# Reshaping a two-helix minibinder against a Fic family protein

The target is a Fic family protein from the Rhizobium/Agrobacterium group.

Target sequence: MMADVYRSWYRPLRHEGLFHWHSMLMAGNRYIETVGAYRTHEDAMQIVSGRLDKPTIHFEAPPSRQVTDEMETFIAWFNQSGPNGQTSLQALTRAAVGHLYFESIHPFEDGNGRIGRALAEKSRRKT

Starting minibinder, the first reference: MTLRERLIEEEAGLLVELAKAIGFEIRKARFKRQGREFDPEEANGFLDANEPEVKEILREMLQ

Computed backbone of the complex, before any changes:
């Protein structure tokens, strides 16, 4: 029964599927507080690019209190943009847009890069 | 660089620019829906910072 639930996650992306993946990737990680769930800390999440001696491009992800709602909207977009969705996209375009979209939310305390890349790769081959 | 590699690089470049344009509009629409102030410079900064990773993903998928 549980295996059937997880096996079906590819067709409709769900919060629970992302949580399961995060738990698998972060198993045994004692460096982060929240595993298998979205981040809850109140500190601002900044994504910094570049080196200290160059102009820094600061991107601030949504506050943790907004992550669940932002992810709800992302999940709806992801499911609607798939090959059987109402607003389907070409597979490579969907993979690239989905990766950018997921990273703009940055929903986990850590592992967002790995999950985002895996979503892009798996979303193209959704069946 | 082989011809195949050059074609992949060119196609990944076009796809990443399209994805950045769509990603920009998705972010703009989200902020408008939420009544939040949209900063296009921040949005472009994010998209440009993530372009190398997205392009690498696309190169792999184009193999």
């Amino acid at each position: 029964m549980m295996a059937d639930v997880y096996r079906s996650w590819y067709r409709p992306l769900r919060h629970e599927g992302l949580f399961h993946w995060h738990s698998m990737l972060m198993a045994g990680n004692r460096y982060i507080e929240t595993v298998g769930a979205y981040r809850t800390h109140e500190d601002a999440m900044q994504i910094v690019s570049g080196r200290l001696d160059k102009p820094t491009i600061h991107f601030e992800a949504p506050p943790s209190r907004q992550v669940t709602d932002e992810m709800e909207t992302f999940i709806a977009w992801f499911n609607q943009s798939g090959p059987n969705g109402q607003t389907s996209l070409q597979a490579l375009t969907r993979a690239a847009v989905g990766h950018l979209y997921f990273e703009s939310i940055h929903p986990f305390e850590d592992g967002n890069g790995r999950i985002g890349r895996a979503l892009a790769e798996k979303s193209r081959r959704k069946t | 660089m082989t011809l195949r590699e050059r074609l992949i690089e060119e196609e990944a470049g076009l796809l990443v620019e399209l994805a950045k344009a769509i990603g920009f509009e998705i972010r703009k629409a989200r902020f408008k829906r939420q009544g939040r102030e949209f900063d296009p410079e921040e949005a472009n900064g994010f998209l440009d910072a993530n372009e190398p990773e997205v392009k690498e993903i696309l190169r792999e998928m184009l193999q």

Every structure and every outcome below was computed, not measured: the verdicts on binding are predictions drawn from a model's score for the interface.

## Helix 2 beside H99 and R117

The first variant carried I57F, in the binder's second helix. My read on I57F: probably a loss in affinity, and a large one, so the reference stayed as it was. I57 had packed against the target's H99, R117 and A120. F57 kept R117 and A120 but exchanged H99 for A95. Elsewhere, the binder's E53 lost its salt bridge with R117, Q34 its hydrogen bond to E70, and R27 its packing on F59. The larger, rigid aromatic ring probably fitted poorly where isoleucine had sat.

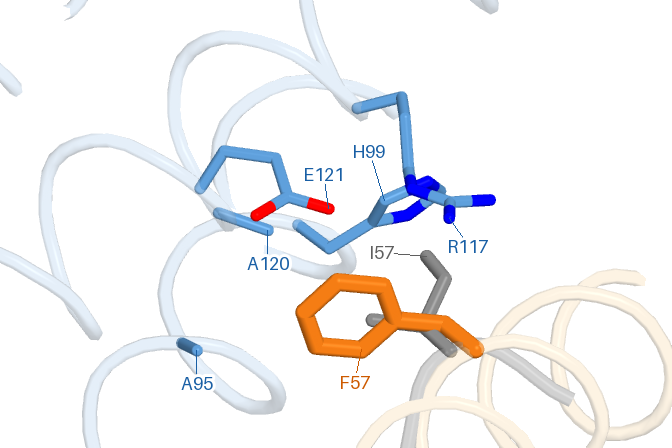
I57F beside the target's A95, H99, R117, A120 and E121, with the old side chain in gray, the new one in orange and the target's residues in blue. The close-ups each come from a single predicted structure, whose polar contacts are dashed; the text goes by what most predictions agree on, which may be fewer bonds.

The next variant combined L47V and I57M, both in helix 2. With the pair applied, binding to the target was presumably reduced, and the reference was kept. L47 had packed on the target's L100; V47 made no lasting contact. M57 held H99, R117 and A120 and added A95. N50 now packed on L100 and E53 on H99, but E53 lost its salt bridge with R117 and Q34 its hydrogen bond to E70. Valine's shorter side chain may have covered L100 less well, though the two mutations were not tested apart.

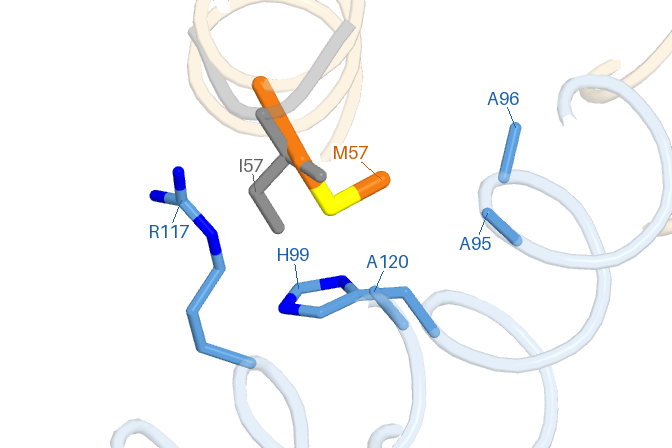
I57M beside the target's A95, A96, H99, R117 and A120.

## Both helices against A96, V97 and L100

I22L, in helix 1, was then paired with V54T, in helix 2. From what the model says, the combination likely diminished binding by a wide margin, so it was not carried forward. In the reference, I22 packed on the target's V97, and V54 on A96 and L100. For the variant, the model settled on no placement it could trust, so there are no new contacts to compare. Threonine's hydroxyl is a plausible poor match for the apolar A96 and L100, but the pair leaves open which mutation mattered.

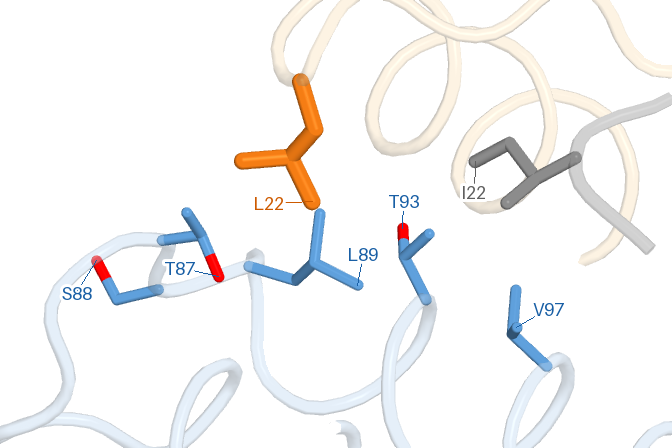
I22L near the target's T87, S88, L89, T93 and V97, with the variant laid onto the reference's pose.

A19T changed a small helix 1 residue facing the same patch. Comment attached to A19T: it seemed not to matter for binding, and the reference stood. A19 had packed on the target's A96 and V97. T19 kept both and reached L100, which the binder's N50 now also touched. Against that, Q34 lost its hydrogen bond to E70 and V54 its packing on A96. These small gains and losses may simply have offset one another.

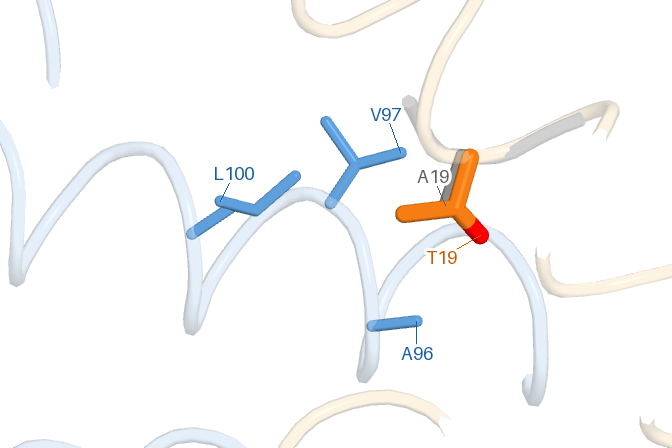
A19T beside the target's A96, V97 and L100.

## The end of helix 1 and the rim by E103

The next variant joined Q34M, near the end of helix 1, to N50Q, in helix 2. Carrying both, the binder was predicted to attach to the target more firmly, and this variant became the reference. Q34 had made a hydrogen bond to the target's E70; M34 gave that up for slight contact with Q66 and E70. N50 had only grazed L100 and E103, whereas Q50 packed on both. Glutamine's extra length probably helped it reach them. Because the mutations came together, the predicted gain belongs to the pair.

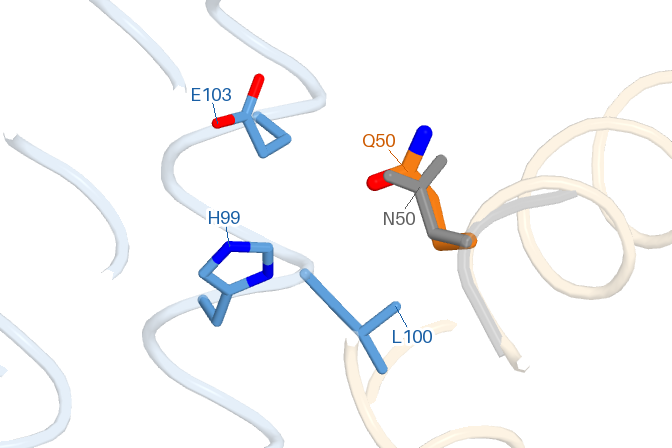
N50Q beside the target's H99, L100 and E103.

## Helix 1 alongside E70

R33Y replaced an arginine in helix 1. My read on R33Y: probably a loss in affinity, and a large one, so the reference remained. R33 had formed a salt bridge with the target's E70, opposite charges meeting. Tyrosine carries no charge to replace it, but the model gave no trustworthy placement for the variant, so the contacts cannot explain the size of the drop. The bulk of the aromatic ring may have been part of the problem.

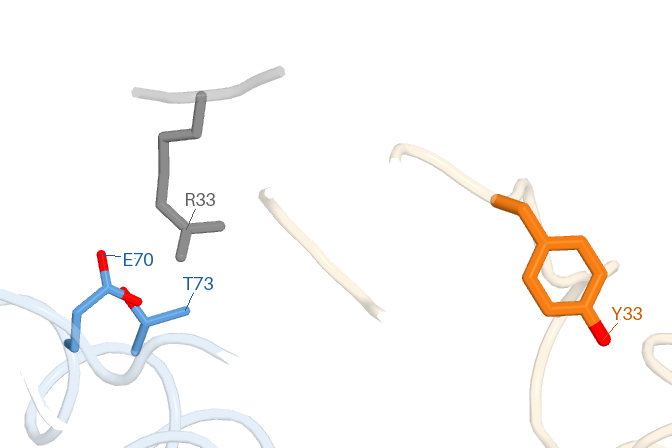
R33Y near the target's E70 and T73, with the variant laid onto the reference's pose.

## F59, S104 and the residues facing them

R30H, in helix 1, came together with F46N, in helix 2. With these mutations applied, binding to the target was presumably much reduced, and the reference was unchanged. R30 had packed on the target's P62 and E70 and hydrogen-bonded to the backbone of S104. H30 instead made a hydrogen bond to E70 and packed on E70 and T73. F46 had packed on F59, E103 and S104; N46 kept F59 and S104 only.

The neighbors shifted too. R27 exchanged a hydrogen bond to the backbone of E60 for one to S104, R33 lost its salt bridge with E70, and R36 traded a salt bridge with E60 for a hydrogen bond to Q66. I26 gained packing on W77. Small, polar asparagine was probably a weak substitute for phenylalanine against F59, but R30H may have contributed as well.

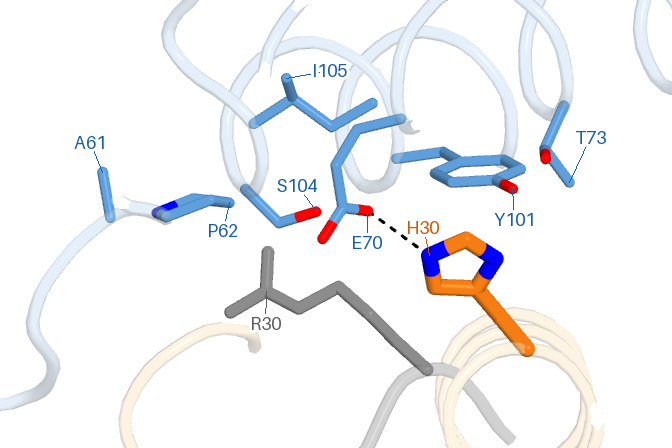
R30H beside the target's A61, P62, E70, T73, Y101, S104 and I105.

F46L was next combined with L62I, near the end of helix 2. From what the model says, the two together likely diminished binding, so neither was adopted. L46 packed on the target's I47, F59 and S104 but no longer on E103. I62 only brushed L92, on which L62 had packed. R27 lost its hydrogen bond to the backbone of E60, and R30 left P62 and E70 for Y101. Leucine is apolar but lacks phenylalanine's aromatic ring, which may have weakened the packing around F59. The share due to L62I is unknown.

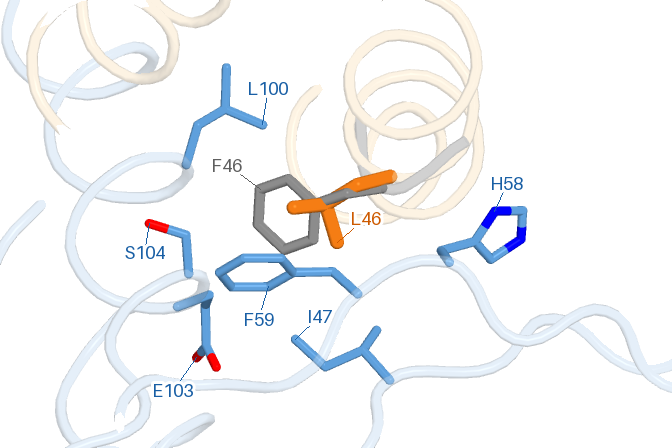
F46L beside the target's I47, H58, F59, L100, E103 and S104.

## The tail of helix 2 by A120 and R124

M61Q exchanged a long apolar side chain for a polar one near the end of helix 2. Comment attached to M61Q: it seemed not to matter for binding, and the reference was retained. M61 had packed on the target's L92, A95, A120 and R124. Q61 still packed on L92 and R124, lost A95, and made a hydrogen bond to the backbone of A120. That polar contact may have made up for the apolar packing lost.

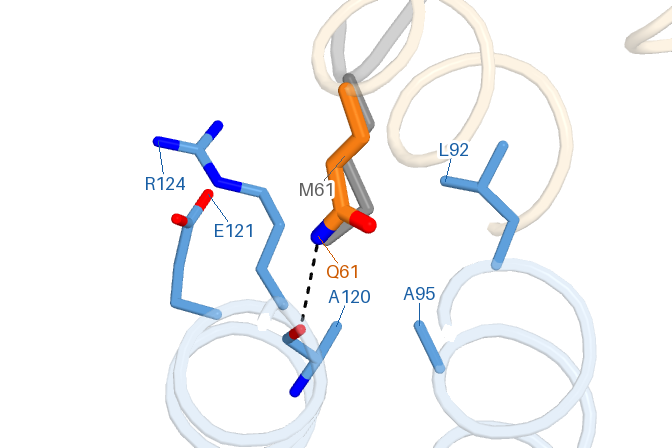
M61Q beside the target's L92, A95, A120, E121 and R124.

## V97, L100 and R117 revisited

I22L returned, this time with L47K. Carrying both, the binder was predicted to attach far less firmly, and the reference held its place. The model put this binder in a different pose: L22 left the target's V97 for F59, E103 and S104, while K47 made no lasting contact in place of L47's packing on L100. A charged lysine is a poor replacement for leucine against an apolar residue, which may have helped to unseat the pose. I22L could have contributed too.

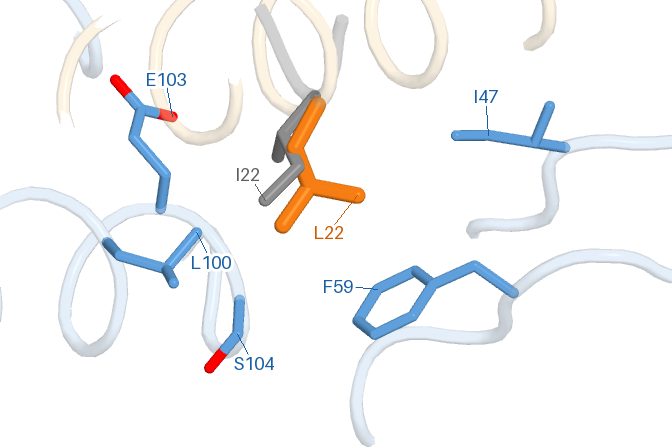
I22L beside the target's I47, F59, L100, E103 and S104, with the old binder laid onto the new pose.

The following variant held L47H and E53D, both in helix 2. My read on the pair: probably a large loss in affinity, so it was set aside. In the reference, L47 packed on the target's L100 and E53 formed a salt bridge with R117. The model offered no reliable position for either replacement, so the fate of those contacts is unknown. Histidine is more polar than leucine and probably suited L100 less well. Aspartate keeps the negative charge on a shorter side chain, and its separate effect cannot be judged here.

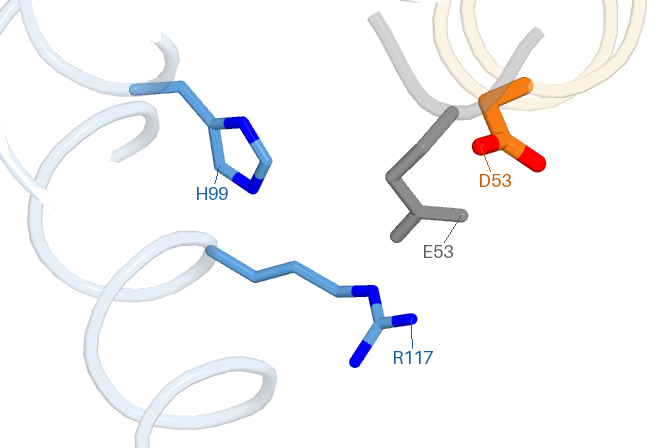
E53D near the target's H99 and R117, with the variant laid onto the reference's pose.

## The P62 edge and S104

R30Q removed a positive charge from helix 1. With R30Q applied, binding to the target was presumably enhanced, and the variant became the new reference. R30 had packed on the target's P62 and E70 and hydrogen-bonded to the backbone of S104. Q30 dropped the packing but kept a hydrogen bond to S104.

Around it, M34 now packed on E60 and P62, and the backbone of R33 made a hydrogen bond to Q66. R36 lost its salt bridge with E60, and M61 its packing on A120. The shorter, uncharged glutamine may have suited this spot by keeping a polar contact while M34 gained apolar packing on P62.

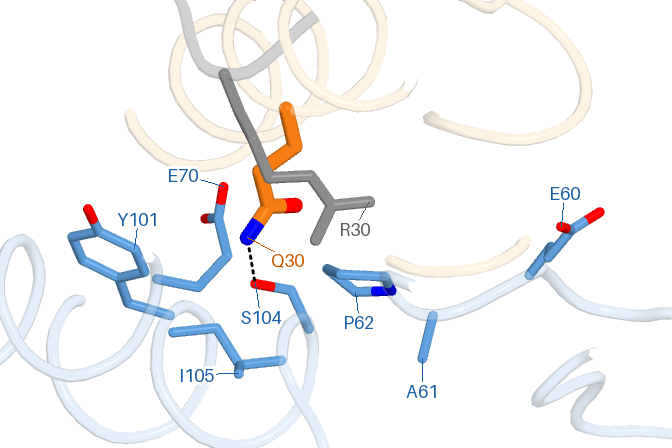
R30Q beside the target's E60, A61, P62, E70, Y101, S104 and I105.

## The outer faces near R117 and L92

E56Y altered a helix 2 residue at the margin of the interface. From what the model says, E56Y likely had no effect on binding, and the reference stayed in force. E56 had only skimmed the target's R117, and Y56 made no stable contact at all. The binder's E60 also lost its salt bridge with R117. Since E56 had contributed so little contact, its replacement probably had little to disturb.

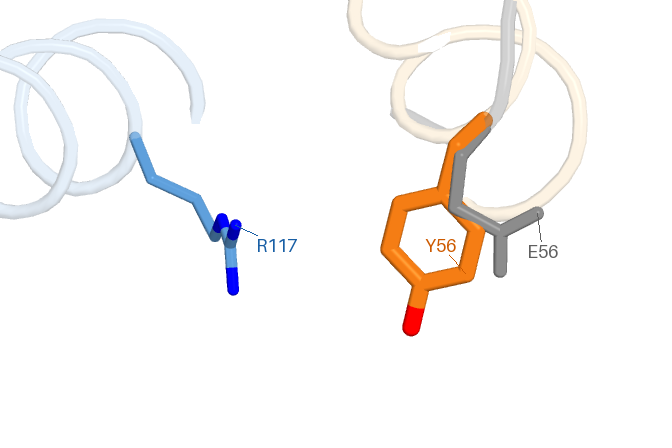
E56Y near the target's R117.

L15F enlarged an apolar residue in helix 1. Comment attached to L15F: it seemed not to matter for binding, so L15 was kept. L15 had packed on the target's L92; F15 did the same and added Q90 and T93. Both side chains are apolar, which probably explains why L92 accepted either. The contacts do not show why the extra reach brought no predicted gain.

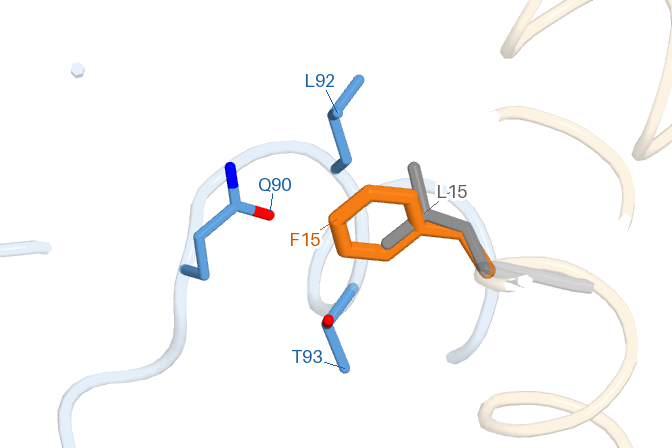
L15F beside the target's Q90, L92 and T93.

## The start of helix 2 along the F59 strand

E42Q neutralized an acidic residue at the start of helix 2. Carrying E42Q, the binder was predicted to attach to the target with equal firmness, and the reference did not change. E42 had packed on the target's F59 and hydrogen-bonded to the backbone of E60. Q42 preserved both and also packed on the target's own I57 and on H58. R27 gained packing on F59, and R36 a salt bridge with E60. Glutamine can still form hydrogen bonds, so the negative charge was probably not essential.

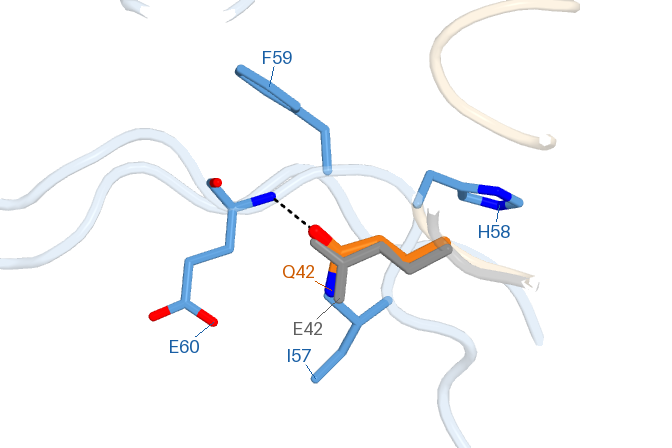
E42Q beside the target's I57, H58, F59 and E60.

## Helix 1 over Q66 and E70

R33Q was tested with L62R, one mutation in each helix. My read on the pair: probably no real difference in affinity, so the reference carried on. Q33 lost R33's salt bridge with the target's E70, but the backbone hydrogen bond to Q66 remained. R62 packed on L92 as L62 had. R27 gained packing on F59, while M34 lost P63. The retained contacts may have been enough to hold the prediction level.

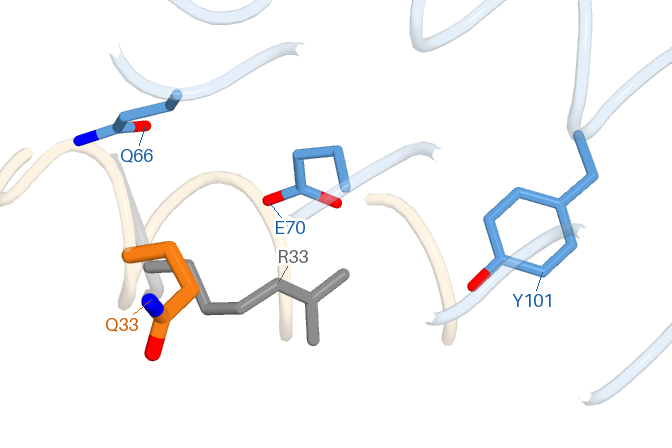
R33Q beside the target's Q66, E70 and Y101.

## Between V97 and H99

I22M, in helix 1, was joined by E53S, in helix 2. With both applied, binding to the target was presumably maintained, and the reference was left alone. M22 still packed on the target's V97. S53 gave up E53's packing on H99 and salt bridge with R117, but made a hydrogen bond to H99. R27 gained packing on F59, and R36 a salt bridge with E60. Methionine is apolar like isoleucine, which probably let it keep V97 covered.

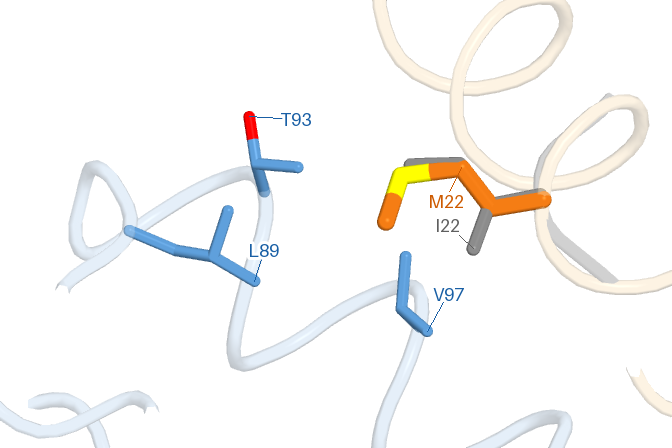
I22M beside the target's L89, T93 and V97.

## R33 and E42 at the polar edge

R33L put an apolar side chain opposite the target's E70. From what the model says, R33L likely had no effect on binding, and R33 was retained. The salt bridge with E70 disappeared, yet the backbone hydrogen bond to Q66 persisted. R27 gained packing on F59, and M34 lost P63. The salt bridge was therefore probably not decisive in this reference.

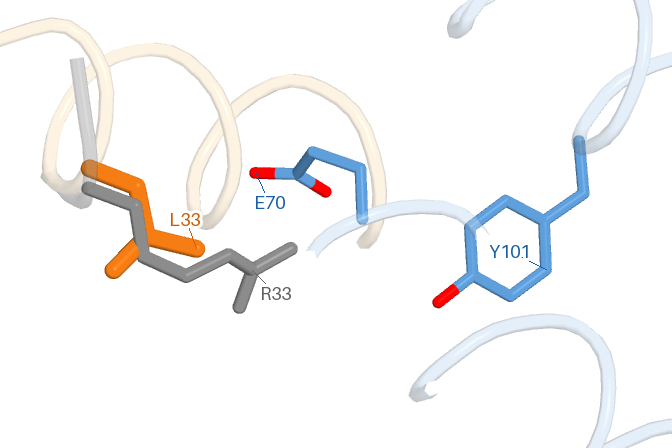
R33L beside the target's E70 and Y101.

R33I was then combined with E42K. Comment attached to the pair: it seemed to hurt binding, and the reference was kept. I33 made no lasting contact, losing both the salt bridge with the target's E70 and the backbone hydrogen bond to Q66. K42 merely grazed I57 and H58 of the target, without E42's packing on F59 or its hydrogen bond to the backbone of E60. M34 lost E60 and P63, while R27 gained S104 and M61 gained A120. The lost contacts at both positions may have mattered, and the pair does not separate them.

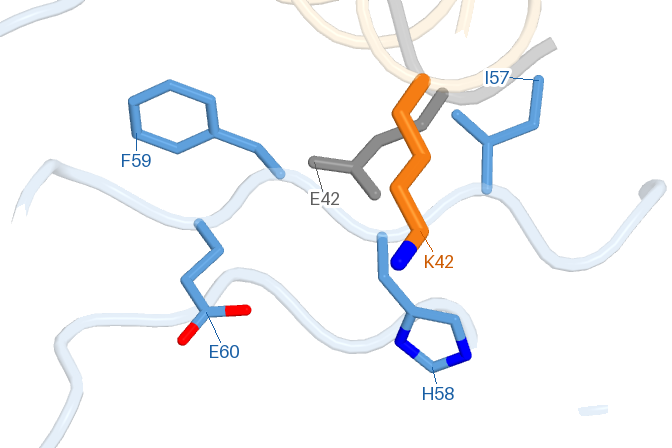
E42K beside the target's I57, H58, F59 and E60.

## The best design and what this target favors

The best design overall was the starting binder with Q34M, N50Q and R30Q, predicted to bind better than the start.

Best design: MTLRERLIEEEAGLLVELAKAIGFEIRKAQFKRMGREFDPEEANGFLDAQEPEVKEILREMLQ

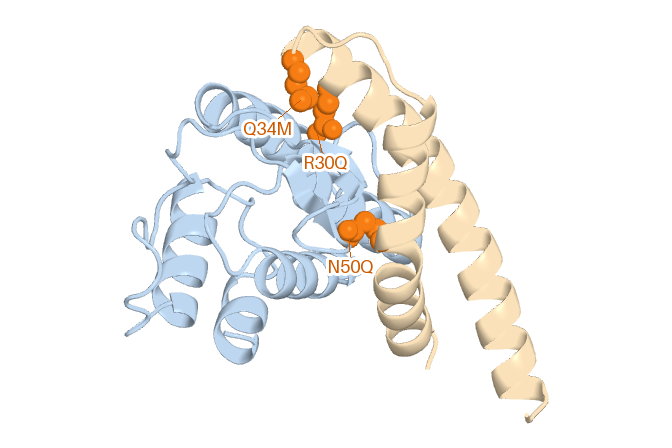
The whole final complex, with the target in pale blue, the binder in pale orange and the side chains that differ from the start as orange spheres.

The predictions favor an apolar core across both helices. I57 is the clearest case: phenylalanine alone brought a large predicted loss, and methionine, paired with L47V, also fell short. L47 faces L100 and is best left as leucine; valine, lysine and histidine all appeared in weaker variants, though never alone. I22 should stay apolar against V97. Methionine was tolerated there alongside E53S, while leucine appeared only in two much weaker pairs. F46 is best kept aromatic against F59, with the caution that both of its replacements came with a second mutation.

Polar positions call for reach more than charge. Glutamine at 30, which keeps a hydrogen bond to S104, was favored over arginine. Glutamine at 50, packing on L100 and E103, and methionine at 34, near P62, were favored as a pair. Position 42 should keep its contacts with F59 and the backbone of E60, which glutamine did as well as glutamate; lysine lost them in a weaker pair.

Other positions leave room for change. A19T, L15F, E56Y and M61Q each left the prediction level. At 33, leucine did too, so the salt bridge with E70 looks optional, but tyrosine, tested in an earlier reference, is best avoided. Serine at 53, paired with I22M, was also tolerated, which suggests that the salt bridge from E53 to R117 is not essential.